Designing a minibinder against very short patch repair endonuclease

How does a small helical protein hold on to a surface that mixes positive charge with exposed aromatic rings? That is the problem at this site on bacterial very short patch repair endonuclease. Its arginines and lysines need water or polar partners, while the hydrophobic side chains between them favor burial.

Here is the target: MDIISPERRSALMSRVRGKDTKIELEVRHGLHALGFRYRLGGAGLPGRPDIVLPKFRTVVFVHGCFWHGHSCYLYRLPKTRTEFWEAKIDANRQRDARQIAQLRQAGWKVETVWECELRNRSTEERAEVIMALGARIRARETDDHPAEPGP

And here is our starting binder, 74 residues long: MKTFREKVREAAESAEDYEELFMRGLAVVIQRIDEVRAENPGMSDEEFRRKAAEIRDESYEVQDEVWEEKERSR

Computed backbone of the complex, before any changes:
Amino acid sequence: MDIISPERRSALMSRVRGKDTKIELEVRHGLHALGFRYRLGGAGLPGRPDIVLPKFRTVVFVHGCFWHGHSCYLYRLPKTRTEFWEAKIDANRQRDARQIAQLRQAGWKVETVWECELRNRSTEERAEVIMALGARIRARETDDHPAEPGP
Amino acid sequence: MKTFREKVREAAESAEDYEELFMRGLAVVIQRIDEVRAENPGMSDEEFRRKAAEIRDESYEVQDEVWEEKERSR
């Protein structure tokens, strides 16, 4: 098996990039259960956000922790070719930051759900993540206090 | 019944280039980490994170071995 098919390569990259259909679908399902209406695919928006909620002028990214360089237990650089991976992940981080800034400048609230918040978590922990996301989506921007993390 | 190292080796040997080899190994790592969590529901988060790091490091070791073998065969 010396040549990988385009479909196999795409599936492999999705798993690594955190585009696990399971995680993304869990976020979609959770928001739907909370009563949100949303669109899939942010074609025409910077970064093509996974979920778009026009009523709340909010976009949601579901990010894979390794590919987007999140500081968590899912992110560990290899010892070899470290410079290659550092450059690749840094470029991804820089692109993410630029796209988020563009979205915010266009009046969008930007939410991110990281793979580590859902993967390997209990049902209760995952539900809490979804509930907190919903609350942030509904929150008014003009009087938003960062007291939501609560005690 | 394949061991974790054998699964990583098999996945890595299929790769055409280094980036693909790394990604294939990482996919096996992610699967193994999920399995360890499911098999050990009482494991603390600290021990789980330590185990996950060990799994990743072991995969990287196998991946390096496979890549060197491929380079020698060119």

Nobody has measured binding here; every structure and outcome comes from a computational prediction. Each trial mutates the best binder so far, which we call the baseline. At the outset, the binder meets the target mainly through its second and third helices.

Trial 1 pairs F48W with R56E, both in helix 3. Applied to the baseline, they are predicted to strongly disfavor binding. In the baseline, F48 rests against target Y73 and N120, while R56 lies along target R76 and hydrogen-bonds to the Y73 backbone. The variant has no reliable bound structure. Tryptophan may be too bulky, and glutamate cannot donate that bond, but we cannot separate the two effects.

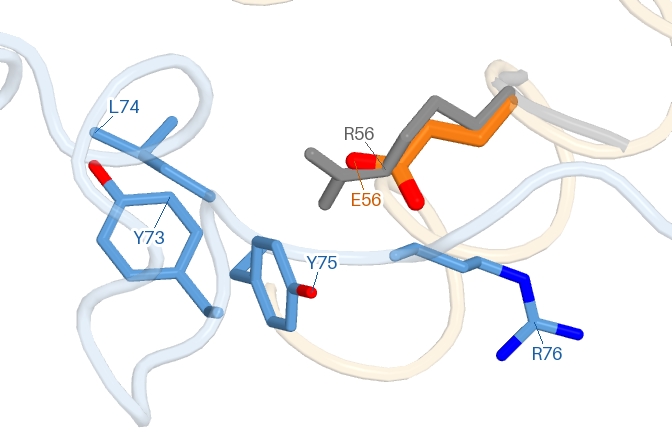
R56E overlaid on the baseline pose near target Y73, L74, Y75 and R76, with the old side chain gray, the new one orange and target residues blue. Here and below, any dashes link polar atoms that lie close in one sampled model; some don't hold up in repeat predictions, and the text doesn't count them.

Trial 2 combines Y18V in helix 2 with F48T in helix 3. The predicted outcome is a large loss of binding. Y18 ordinarily leans on target R81 and W85, and F48 on target Y73 and N120. Short, branched side chains probably cover less of these patches, though the variant cannot be placed with confidence and either mutation could be responsible.

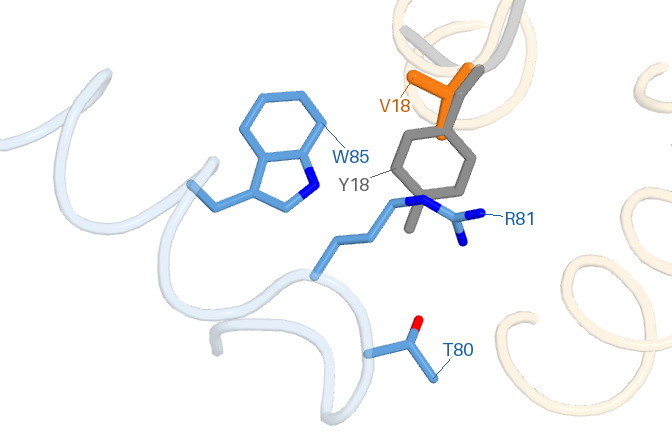
Y18V overlaid on the baseline pose, beside target T80, R81 and W85.

Trial 3 checks E16F and Y60I in silico, and the pair looks like a downgrade. E16, in a binder loop, only grazes target D2, I3 and I4. Y60, in helix 3, hydrogen-bonds to the backbone of target R76 and contacts L77 and P78. Isoleucine lacks both ring and hydroxyl, making it the likelier cause, but the new pose is uncertain and neither mutation is tested alone.

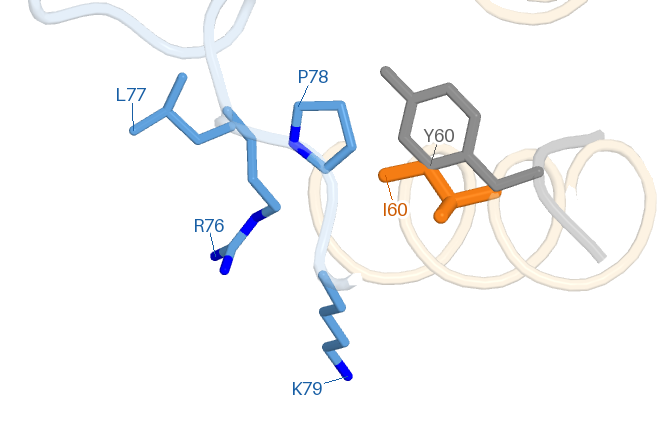
Y60I with target R76, L77, P78 and K79.

Trial 4 applies F48Y to the baseline, and it is predicted to be roughly binding-neutral. The ring still meets target Y73 and N120 and adds a hydrogen bond to N120. Elsewhere, binder Y18 gains a hydrogen bond to target W85, binder M23 loses touch with W85, and binder R56 loses its bond to the Y73 backbone. These changes may cancel, and phenylalanine stays.

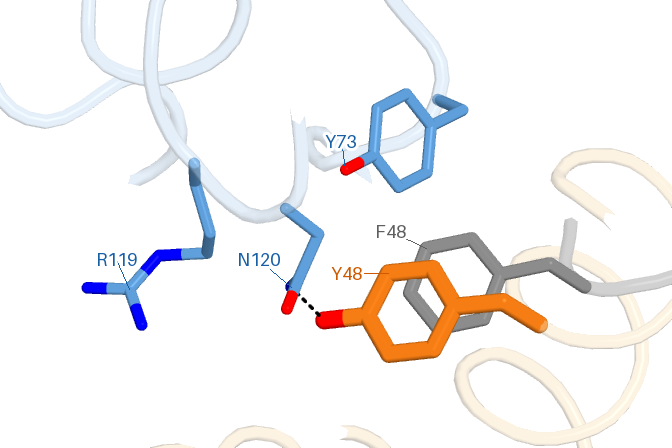
F48Y with target Y73, R119 and N120.

Trial 5 is D34I, in helix 2. The computed outcome is a large loss of binding. The aspartate sits against target R119, forms a salt bridge with it and hydrogen-bonds to target N120. Isoleucine can make neither polar interaction, which may be why no convincing complex emerges.

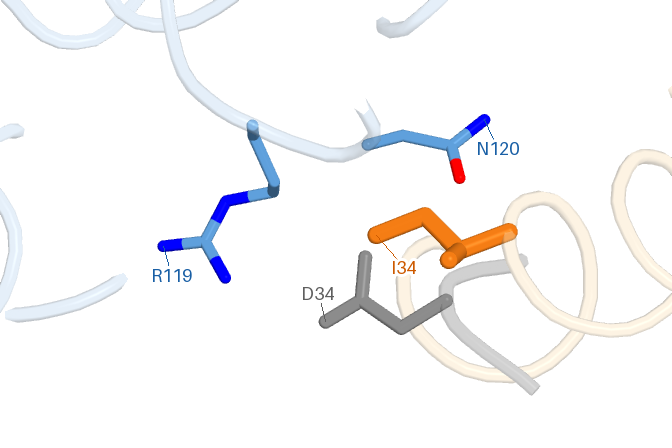
D34I with target R119 and N120.

Trial 6 checks M23A, also in helix 2, and in silico it looks like a major upgrade. Methionine touches target L12, M13, V16, W67 and W85, whereas alanine keeps just V16 and W67. But binder Y18 now hydrogen-bonds to target W85 and binder L26 reaches target W67, although binder D45 loses its salt bridge to target R121. Perhaps the long side chain props the surfaces apart, and trimming it lets its neighbors settle. M23A joins the baseline.

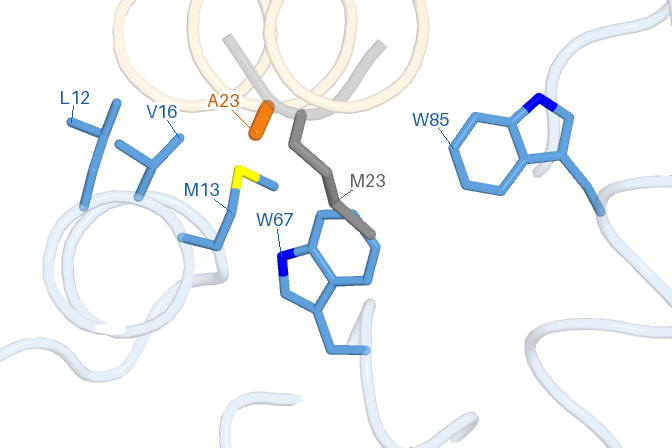
M23A with target L12, M13, V16, W67 and W85.

Trial 7 applies Y18E to this baseline, and the model says it strongly disfavors binding. The tyrosine lies against target R81, F84 and W85, with its hydrogen bond to W85. Glutamate yields no dependable pose. An acid might seem a natural partner for arginine, but this patch appears to need a broad ring.

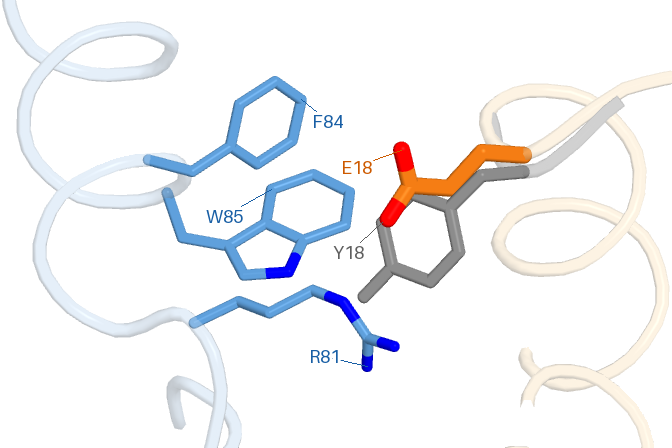
Y18E overlaid on the baseline pose, beside target R81, F84 and W85.

Trial 8 makes D34I with alanine now at binder position 23. The predicted outcome is a large loss of binding, as before. The baseline still has aspartate's polar links to target R119 and N120, and the variant again cannot be placed reliably. Improvement elsewhere apparently does not make those links dispensable.

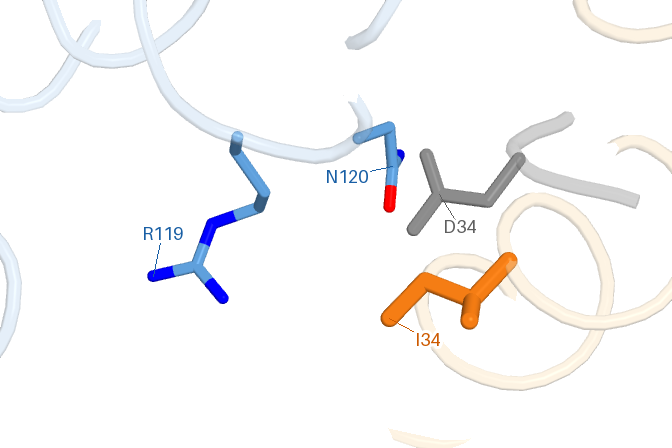
D34I beside target R119 and N120.

Trial 9 checks L26W in helix 2, and computationally it looks like a downgrade. Both side chains contact target F66 and W67. Over in helix 3, A53 loses target R76, Y60 loses target L77, and R56 gives up a hydrogen bond to the target L74 backbone while approaching the like charge of R76. The larger ring may shift how the binder sits.

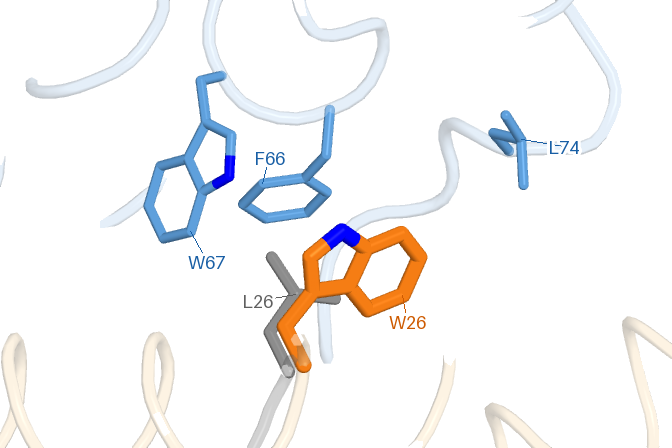
L26W with target F66, W67 and L74.

Trial 10 brings D45W and S59G into helix 3. Applied to the baseline, they are predicted to favor binding. D45 has no lasting target contact by now, while tryptophan reaches target Y73, N120 and R121. Binder A52 also picks up Y73. Position 59 has no steady partner before or after, so the tryptophan is a plausible explanation, though an unproven one. The helix 3 contact changes of trial 9 recur here, so they alone cannot explain that earlier result. Both mutations carry forward.

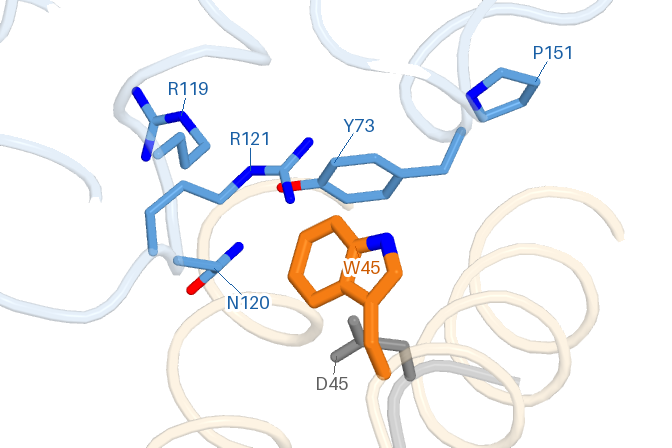
D45W with target Y73, R119, N120, R121 and P151.

Trial 11 is R37T, in helix 2. The modelled outcome is a large loss of binding. Arginine lies against target N120 and hydrogen-bonds to its backbone. Threonine is probably too short to span that gap, although we have no trustworthy pose to inspect.

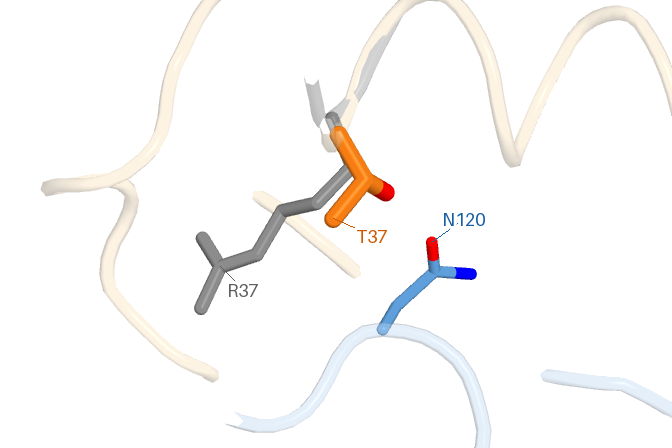
R37T overlaid on the baseline pose, beside target N120.

Trial 12 checks R56F in silico, and it looks like a major upgrade. Arginine bonds to the target Y73 backbone, but also puts positive charge beside target R76. Phenylalanine gives up the bond and nestles against target L74 and R76. Binder A53 and D57 gain packing against R76, and binder F22 against target W67. In exchange, binder E19 loses target M13, while target N120 loses its hydrogen bond from binder R37 and its contact with binder W45. Replacing repulsion with nonpolar packing seems worth that price, and R56F joins the baseline.

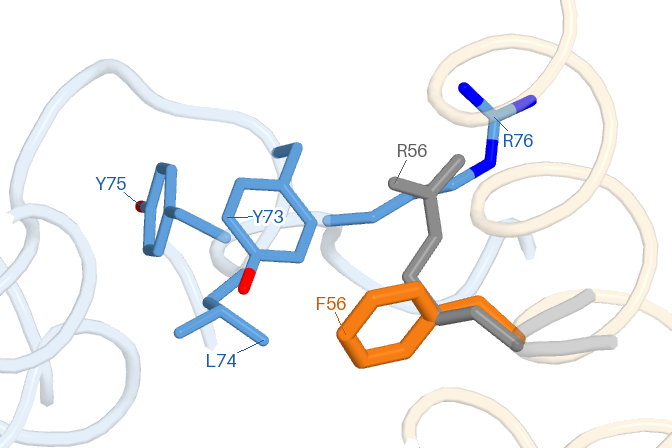
R56F with target Y73, L74, Y75 and R76.

Trial 13 applies F22I in helix 2 and A53W in helix 3, and together they are predicted to be about binding-neutral. F22 touches target F66, W67, P78 and W85, of which isoleucine keeps only W85. Tryptophan retains alanine's contact with target R76 and adds packing and a backbone hydrogen bond at target Y73. A loss at one position may be masking a gain at the other. Neither is kept.

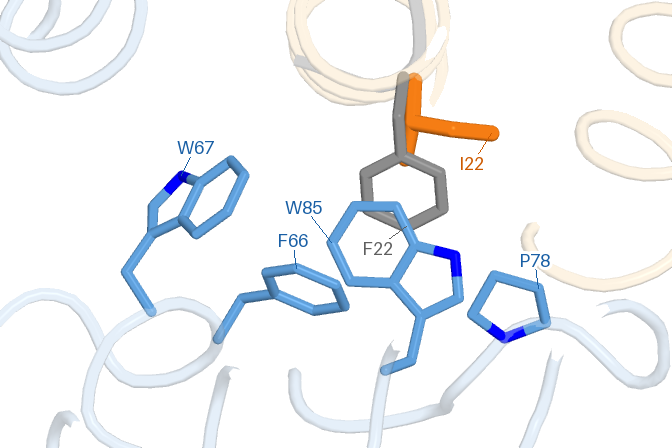
F22I with target F66, W67, P78 and W85.

Trial 14 is R49Q, in helix 3. The predicted outcome is no real change in binding. Either side chain rests on target Y73, suggesting that this contact needs no charge. Binder R37 and W45 recover their lost interactions with target N120, to no clear benefit, and the baseline stands.

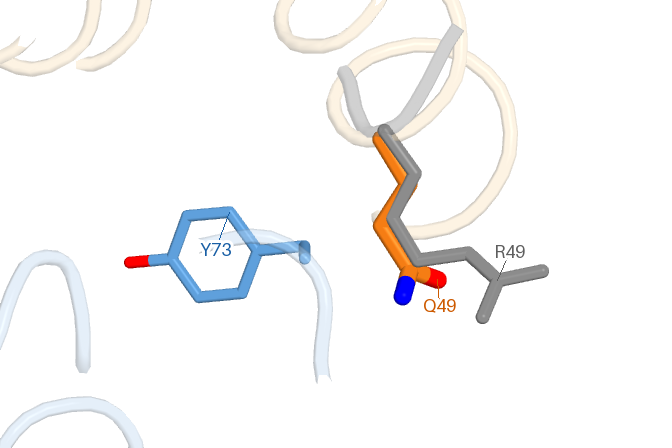
R49Q with target Y73.

Trial 15 checks D57R and D64L, both in helix 3, and in the model they look like a severe downgrade. D57 forms salt bridges with target R76 and K79, and D64 hydrogen-bonds to target T80. Arginine would face like charges, and leucine cannot make that bond. With the bound arrangement unresolved, either or both could be at fault.

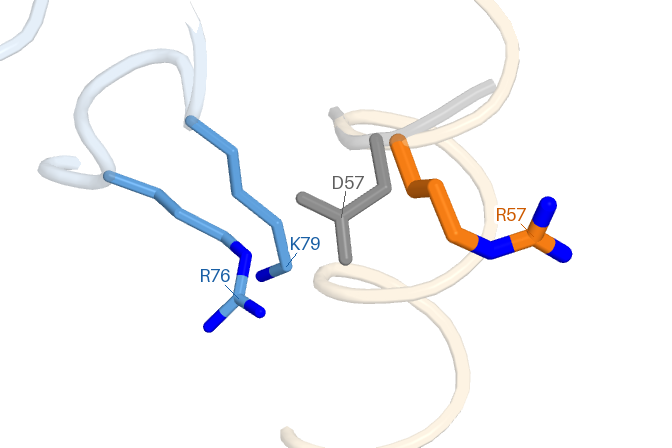
D57R overlaid on the baseline pose, beside target R76 and K79.

Trial 16 applies L21F in helix 2, and it is computed to be about binding-neutral. Neither side chain makes sustained contact with the target, which probably explains the result. Binder E19 gains some packing against target K88, but the baseline keeps its leucine.

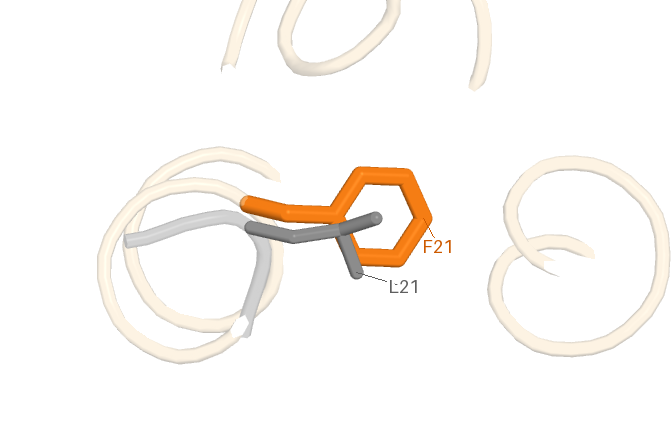
L21F, with no target residue near enough to be drawn.

The best design in the series therefore carries M23A, D45W, R56F and S59G. It is predicted to bind far better than the start, with a confidently modelled interface.

Here is its sequence: MKTFREKVREAAESAEDYEELFARGLAVVIQRIDEVRAENPGMSWEEFRRKAAEIFDEGYEVQDEVWEEKERSR

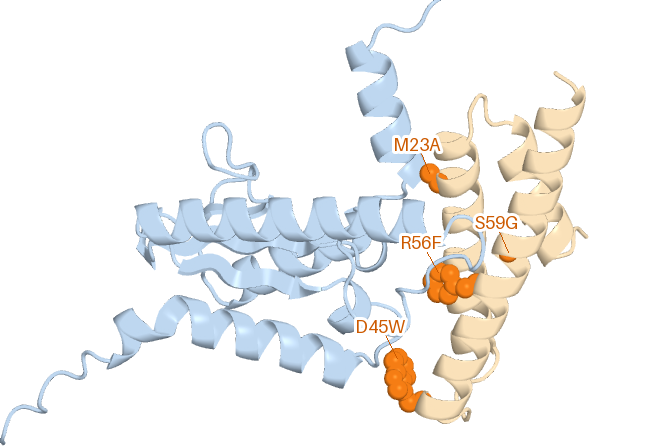
The whole final complex, with the target pale blue, the binder pale orange and side chains that differ from the start as orange spheres.

So what does this target want? Along binder helix 2, the predictions favor an aromatic Y18 against target R81, F84 and W85, a small residue at 23 facing target V16 and W67, and leucine over tryptophan at 26. Binder F22 covers the same aromatic patch, though it is never varied alone. Farther along, they favor an acid at 34 and a long hydrogen-bond donor at 37, serving target R119 and N120.

On helix 3, they favor phenylalanine at 56 against target L74 and R76, and accept phenylalanine or tyrosine at 48. Paired mutations lend more tentative support to tryptophan at 45, tyrosine at 60 and aspartates at 57 and 64. Binder positions 21 and 49 show some tolerance. What the predictions discourage is bulk at 23 and 26, an acid at 18, loss of the polar anchors at 34 and 37, and positive charge beside target R76.